Student: The target is a YARHG domain-containing protein from Roseobacteraceae, or possibly one domain of it: MRLSHFVSALVALPFIASTAQADERCNDLWFTRNAIINQAGYCFGSPLGQALFDNSDCQGKSVTLSSEAQRQVAQVQEMEKQANCRVDSSASWLDLQDLAQRRKLWHFPIWDDFESACIGWLSSPAALRAGHNTEAPLIGQIQVGDTVRYGHQVWGDWSYAMIFDANWAFKTAGWINFNEADEACEEFAG

The starting design is a 63-residue minibinder: MPGIIRYLRQLYLENGGEFSEEILKIFEKYDEIKRNKGKDKEKVKELKKEAKELLDKIREAEK

Predicted structure:
């Protein structure tokens, strides 16, 4: 029995995992960049842009971005370039677990490569908001026992979080404020 | 605790100066706690308090 043949099969597993993470990161980055542009009034011509964003009252294909939006778009574009992202804009859907929640957002999360988790939420149920301020609408809630996944850039006391149940089934997502909520976990990773 | 550590990490990457040594001490303690997945609740409670105090100190200095 050759050890090299068995080792080749094991190497294939890490390769598959890396490919899945790259797709998630690229879809994440693509959505944030285009959500910022759409919020400024951009009219999408691509099938994917039309499927994901409201083009009914857009302004055109030459929109003015605030200084902050310009910085965020430039940062996201550079991250997409470094990751060699190849999002298919002719598709009719984007594979993001939290897509439905992202379409409700006022402020869009930016991927940060520092994944971490609060496993088994111990604190009182916590509000998830559409944006990183206390006036943004509630769009979800963290419940006791939930797993809270982080992986996006922080905005002061605000973090974008994706929420899973104890079996890692996706539940919801949004912005949490750690001045409003106390974070306590049975375990943590990252 | 992961939430407040993520905030301190971002401050460390953005500012790179006055509080860097204090933030790195928090990270060293956090790494030790993570080896046990945060199950030592007394150590977690102590570090969470220390991290919050450092964050308040950084915020005050920025006023």
């Amino acid at each position: 029995m050759r050890l090299s043949h068995f080792v080749s099969a094991l190497v294939a597993l890490p390769f598959i995992a890396s490919t899945a993470q790259a797709d998630e990161r690229c879809n994440d980055l693509w959505f944030t960049r285009n959500a910022i542009i759409n919020q400024a009034g951009y009219c999408f011509g691509s099938p994917l842009g039309q499927a994901l964003f409201d083009n009914s009252d857009c302004q055109g294909k030459s929109v003015t971005l605030s200084s902050e939006a310009q910085r965020q778009v430039a940062q996201v574009q550079e991250m997409e370039k470094q990751a060699n992202c190849r999002v298919d804009s002719s598709a009719s859907w984007l594979d993001l677990q939290d897509l439905a929640q992202r379409r409700k957002l006022w402020h869009f999360p930016i991927w940060d490569d520092f994944e971490s988790a609060c496993i088994g939420w111990l604190s009182s149920p916590a509000a998830l908001r559409a944006g990183h301020n206390t006036e943004a609408p509630l769009i979800g809630q963290i419940q006791v026992g939930d797993t809270v996944r982080y992986g996006h850039q922080v905005w002061g006391d605000w973090s974008y979080a994706m929420i899973f149940d104890a079996n890692w089934a996706f539940k919801t997502a949004g912005w949490i404020n750690f001045n409003e909520a106390d974070e306590a976990c049975e375990e943590f990773a990252g | 605790m992961p939430g407040i550590i993520r905030y301190l990490r971002q401050l460390y990457l953005e500012n790179g100066g006055e509080f860097s040594e204090e933030i790195l001490k928090i990270f060293e303690k956090y790494d030790e706690i993570k080896r046990n997945k945060g199950k030592d609740k007394e150590k977690v409670k102590e570090l969470k308090k220390e991290a919050k105090e450092l964050l308040d100190k950084i915020r005050e200095a920025e006023k």

Where does it sit?

Tutor: On strands and loops in the target's C-terminal half, so residues numbered above 100 are the target's. The site combines aromatics (Phe114, Tyr150, Phe178, Phe188), acids (Asp112, Asp157, Asp182, Glu183) and exposed backbone. All structures and outcomes here are computed predictions, plausible but untested.

Student: What does Met1Ala/Gly3Thr/Arg6Glu do at the binder's N-terminus?

Tutor: Predicted affinity falls sharply, and no reliable pose emerges. Met1 lay against Phe188, and Gly3 bonded to Glu183 through its backbone. Arg6 formed a salt bridge with Asp112 and hydrogen bonds to Ser116 and nearby backbone. Glutamate there could repel Asp112, but the replacements aren't separated.

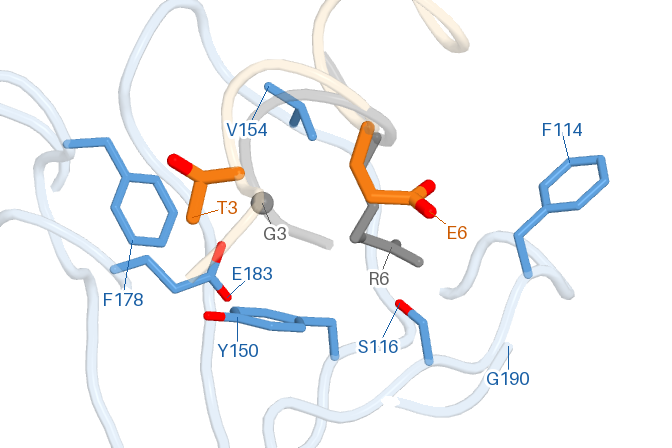
Arg6Glu and Gly3Thr, overlaid on the earlier pose near target Phe114, Ser116, Tyr150 and Glu183, with old side chains gray, new ones orange and target residues blue. Only one of the repeated predictions is pictured each time, with dashes for its possible hydrogen bonds; the description keeps to bonds found in a majority of the models.

Student: And Tyr7Thr, in the first helix?

Tutor: That is a predicted gain, and it becomes the template, the design that further variants build on. Tyrosine rested on Val154, Gly156 and Asp157, while threonine touches only Val154. Fewer contacts don't explain a gain, though the ring may have suited this loop poorly.

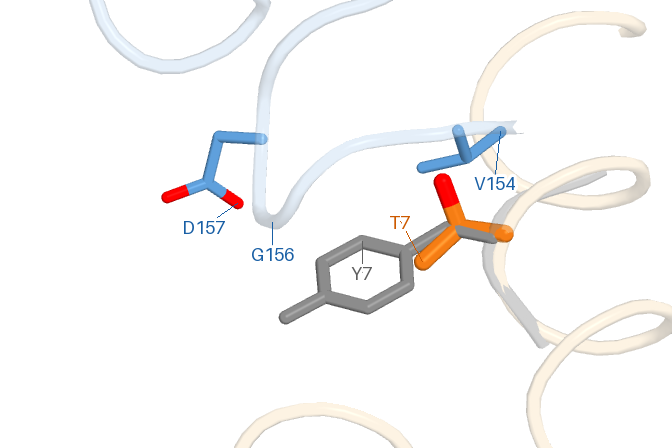
Tyr7Thr beside target Val154, Gly156 and Asp157.

Student: What about Arg59Ser, in the third helix?

Tutor: It is expected to be a much weaker binder. Arginine paired with Asp157, whereas serine makes no lasting target contact. That acid seems to need a long, positive partner.

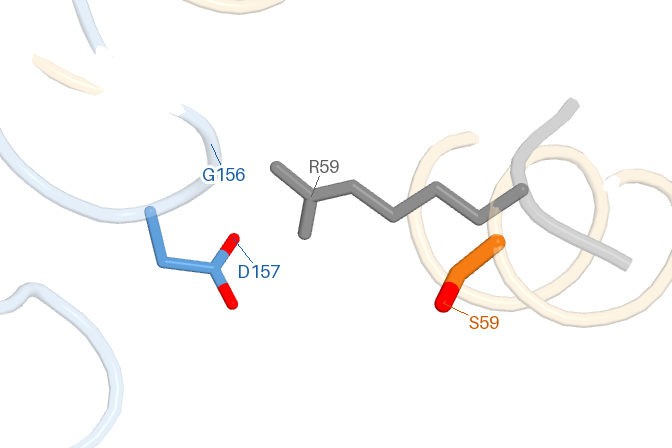
Arg59Ser with target Gly156 and Asp157.

Student: How does Gly3Ile fare?

Tutor: Predicted affinity rises, and this becomes the template. Isoleucine keeps glycine's backbone hydrogen bond to Glu183 and adds packing against Tyr150, Ser159, Ile176 and Phe178, probably filling space that glycine left empty. Binder Ile4 and Leu55 also reach Phe178, and Thr7 bonds to the Gly156 backbone.

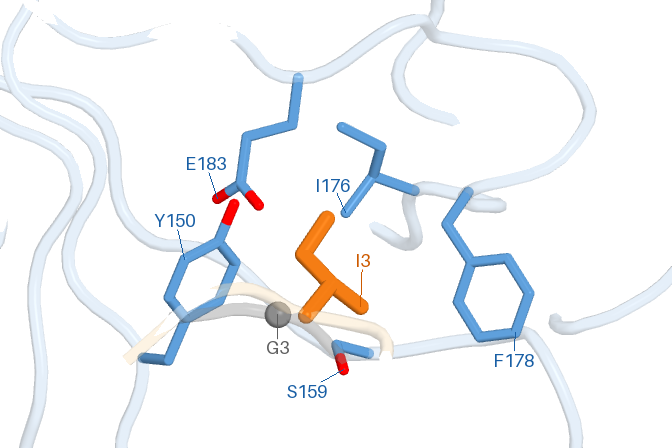
Gly3Ile among target Tyr150, Ser159, Ile176, Phe178 and Glu183.

Student: What happens with Pro2Lys/Lys37Tyr/Leu55Glu?

Tutor: A large predicted loss, with no dependable pose. Pro2 lay on Phe188, loop residue Lys37 touched Glu187 and bonded to Phe188 backbone to backbone, and Leu55 met Phe178. Putting charges against aromatic surfaces may be costly, but no single replacement can be blamed.

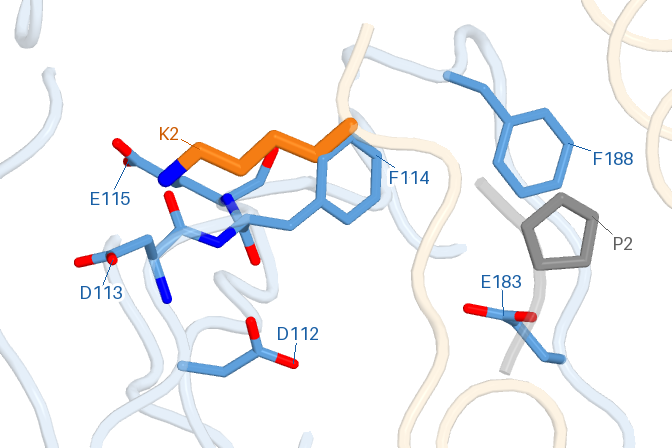
Pro2Lys, overlaid on the earlier pose near target Phe114, Glu183 and Phe188.

Student: And Arg9Glu, in the first helix?

Tutor: It is predicted to be strongly deleterious, and the model finds no convincing pose. Arg9 rested on Phe114, close to Asp112. Glutamate presumably covers the ring less well and brings like charges together.

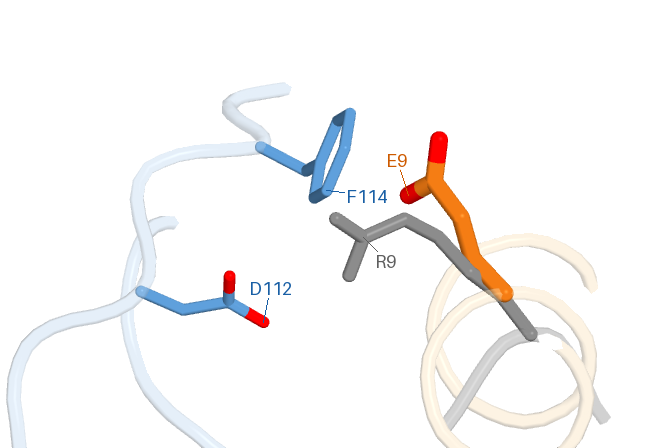
Arg9Glu near target Asp112 and Phe114.

Student: What of Tyr30Gln, in the second helix?

Tutor: Predicted affinity drops steeply, and the pose is again uncertain. Tyr30 packed against Phe188, and a flexible, polar glutamine is probably a poor substitute for that ring-to-ring contact.

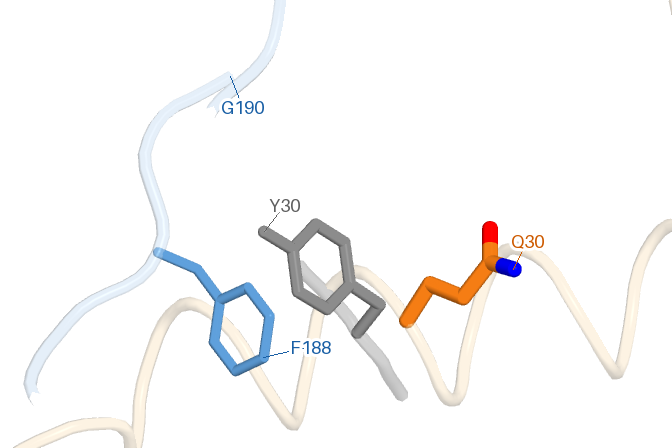
Tyr30Gln with target Phe188 and Gly190.

Student: How about Arg6Lys?

Tutor: It is a large predicted loss. Lysine keeps the Asp112 salt bridge, the bonds to the Phe114 and His152 backbones and the Tyr150 packing, but loses the hydrogen bond to Ser116. Binder Ile3 also leaves Ile176, and Ile4 leaves Phe178. Charge alone seems insufficient: arginine's flat, branched tip can serve more partners at once.

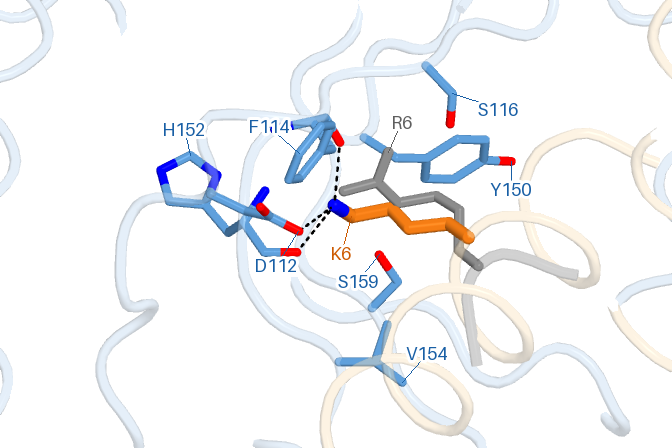
Arg6Lys among target Asp112, Phe114, Ser116, Tyr150 and His152.

Student: And Gly38Glu, in the loop after the second helix?

Tutor: It is predicted to be neutral, so the template keeps glycine. Gly38 only grazed Glu186 and Phe188, and glutamate finds no steady partner. Nearby, binder Lys34 gains a bond to the Phe188 backbone while Lys37 loses one.

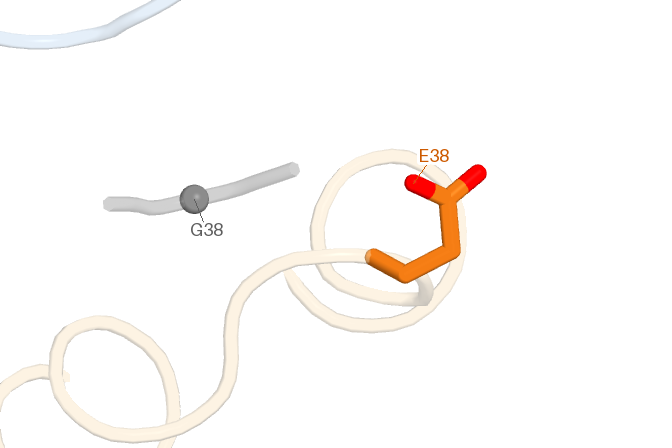
Gly38Glu, with the old binder overlaid on the new pose and no target residue close enough to draw.

Student: What does Thr7Arg do?

Tutor: Predicted affinity holds about level, and threonine stays. In this template Thr7 touches Phe178 and bonds to the Gly156 backbone. Arginine keeps Phe178, reaches Val154 and bonds to the Asp157 backbone instead. Lost packing by binder Ile3 and Ile4 may offset the additions.

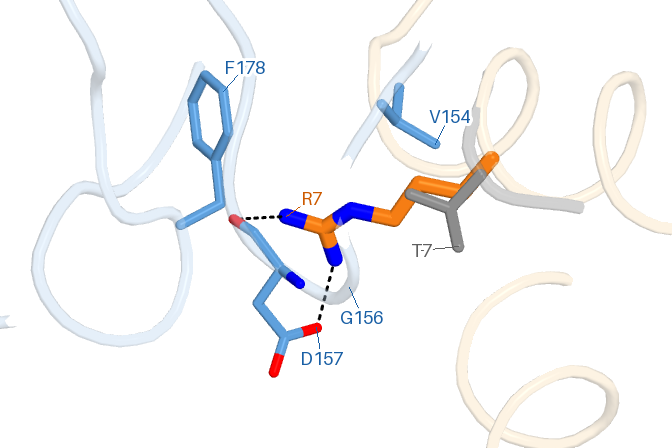
Thr7Arg with target Val154, Gly156, Asp157 and Phe178.

Student: What about Ile3Gln/Lys34Tyr/Lys52Arg, one in each helix?

Tutor: This is expected to be a stronger binder, and it becomes the template. Gln3 gives up Ile176 but stays on Tyr150 and Phe178, and hydrogen-bonds to Ser159. Lys34 touched only Gly190, whereas Tyr34 covers Phe188, Ala189 and Gly190 and bonds to the Gly190 backbone. Lys52 merely brushed Asn179, while Arg52 forms a salt bridge with Asp157. Any of these could contribute.

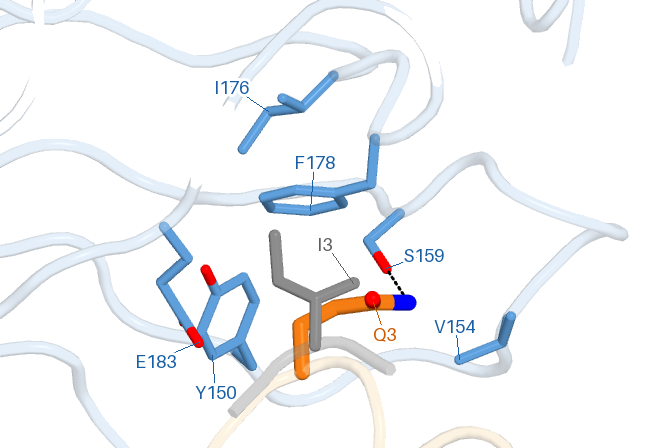
Ile3Gln among target Tyr150, Ser159, Ile176, Phe178 and Glu183.

Student: And Met1Gln/Arg9Asn/Tyr34Val?

Tutor: Predicted affinity falls a long way. Met1 had been lying on Phe114 and bonding to the Gly190 backbone, but Gln1 only skims Glu183. Asn9 keeps Phe114 without the salt bridge that Arg9 makes to Asp112 in this template. Val34 loses Ala189 and the Gly190 hydrogen bond. Their shares of the loss are unknown.

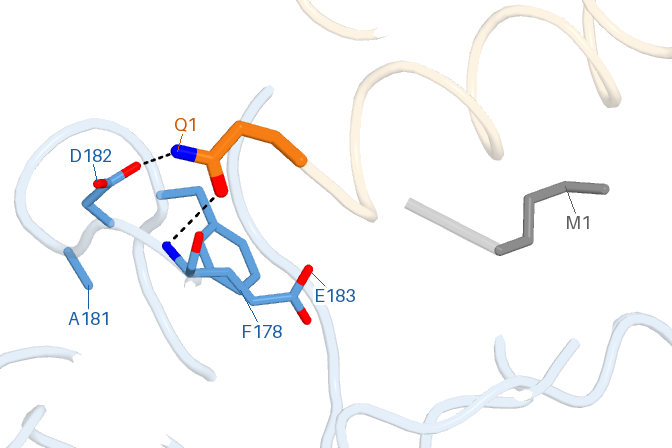
Met1Gln near target Phe178, Asp182 and Glu183, with the old binder overlaid on the new pose.

Student: How does Gln3Tyr do?

Tutor: It is predicted to be deleterious. Tyrosine still meets Tyr150 and Phe178 but loses the Ser159 hydrogen bond, and binder Met1 and Tyr30 lose their bonds to Gly190. The ring may be too bulky, displacing the binder's N-terminus.

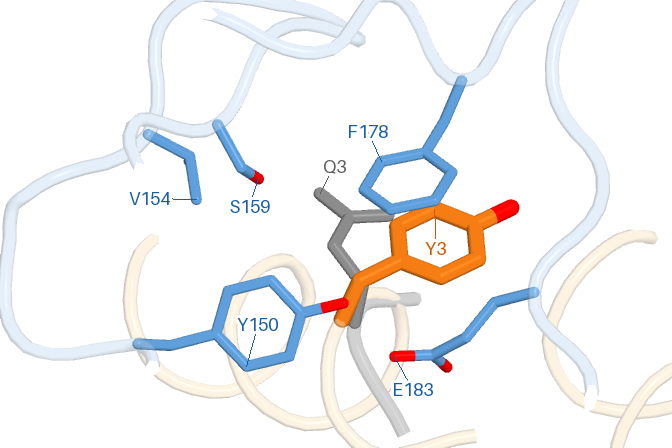
Gln3Tyr among target Tyr150, Ser159, Phe178 and Glu183.

Student: And Tyr34Phe?

Tutor: That is a predicted loss. The ring still covers Phe188, Ala189 and Gly190, but the hydrogen bond to the Gly190 backbone disappears. Since only the hydroxyl is removed, that bond probably matters.

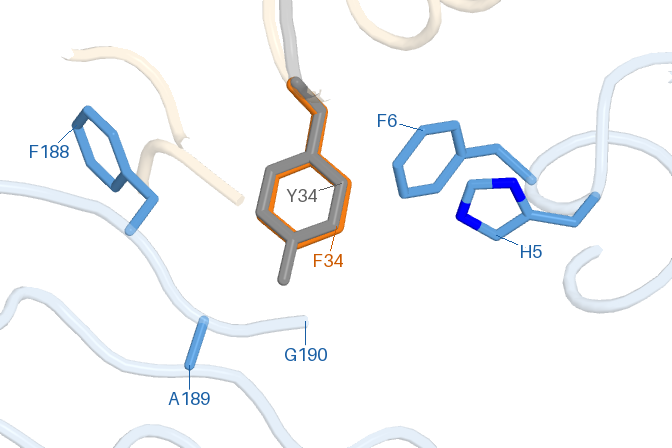
Tyr34Phe near target Phe188, Ala189 and Gly190, with the old binder overlaid on the new pose.

Student: What about Gln3Leu?

Tutor: Predicted affinity is essentially unchanged, so glutamine stays. Leucine keeps Tyr150, Phe178 and the backbone bond to Glu183, and packs against Ser159 instead of bonding to it. That hydrogen bond therefore looks dispensable, and size seems to matter more here than polarity.

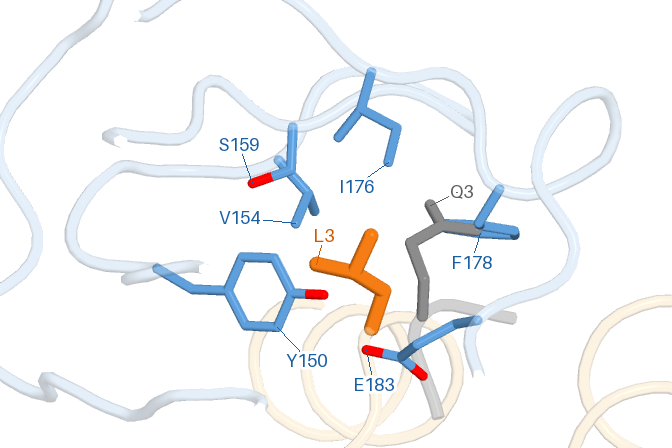
Gln3Leu among target Tyr150, Ser159, Phe178 and Glu183.

Student: What does Pro2Lys do alone?

Tutor: It gives a much weaker predicted binder. Proline touched Phe188, and lysine adds Ser116, Tyr150 and hydrogen bonds to Glu183 and Gly190. However, binder Met1 loses Phe114 and Gly190, and Gln3 leaves Tyr150. Proline's rigidity may hold its neighbors in place, and this replacement could also account for the earlier loss with Pro2Lys/Lys37Tyr/Leu55Glu.

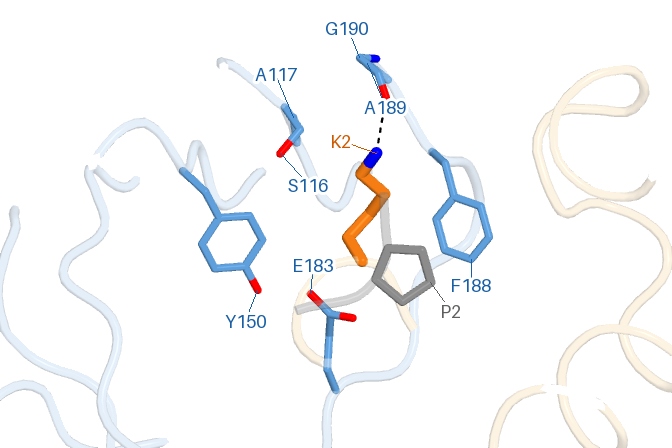
Pro2Lys among target Ser116, Tyr150, Glu183, Phe188 and Gly190.

Student: And Met1Arg?

Tutor: It is predicted to be highly deleterious. The Phe114 packing goes, and the backbone bond shifts from Gly190 to Ala189. Binder Arg6 also leaves Phe114, Arg9 loses Asp112, and Tyr34 loses Phe188. Methionine's nonpolar chain probably helps organize this corner.

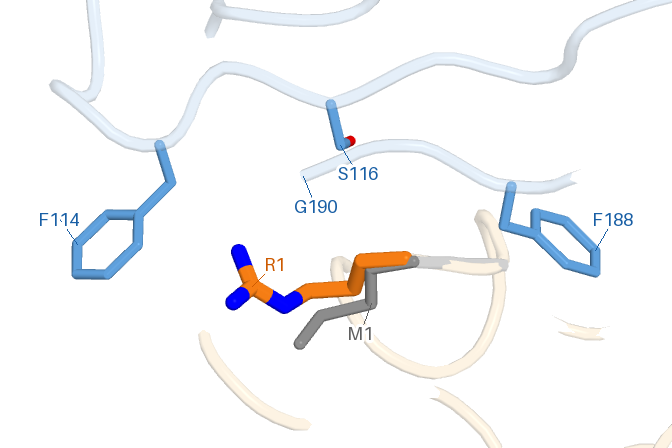
Met1Arg near target Phe114, Ser116, Phe188 and Gly190.

Student: Which design comes out best overall?

Tutor: The one carrying Gly3Gln/Tyr7Thr/Lys34Tyr/Lys52Arg. It is expected to be a much stronger binder than the start, and its interface is modelled with confidence.

Its sequence is: MPQIIRTLRQLYLENGGEFSEEILKIFEKYDEIYRNKGKDKEKVKELKKEARELLDKIREAEK

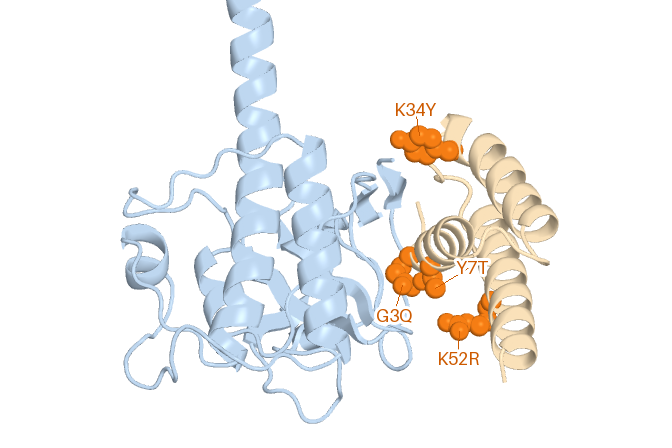
The final complex, with the target pale blue, the binder pale orange and side chains that differ from the start as orange spheres.

Student: So what does this target want from a binder?

Tutor: The predictions favor arginines facing its acids: Arg6 and Arg9 at Asp112 and Phe114, and Arg59 at Asp157, joined by Arg52, whose own contribution isn't isolated. They favor nonpolar Met1 on Phe114, rigid Pro2 on Phe188, and a medium-sized glutamine, leucine or isoleucine at position 3, against Tyr150 and Phe178. Tyr30 and Tyr34 suit the target's C-terminal end, where both bond to the Gly190 backbone. Position 7 accepts threonine or arginine, and position 38 tolerates glutamate.

They disfavor lysine at 6, glutamate at 9, serine at 59, a positive side chain at 1 or 2, tyrosine at 3 or 7, glutamine at 30, and removing the Tyr34 hydroxyl. Extra contacts at one position are a poor guide when its neighbors lose theirs.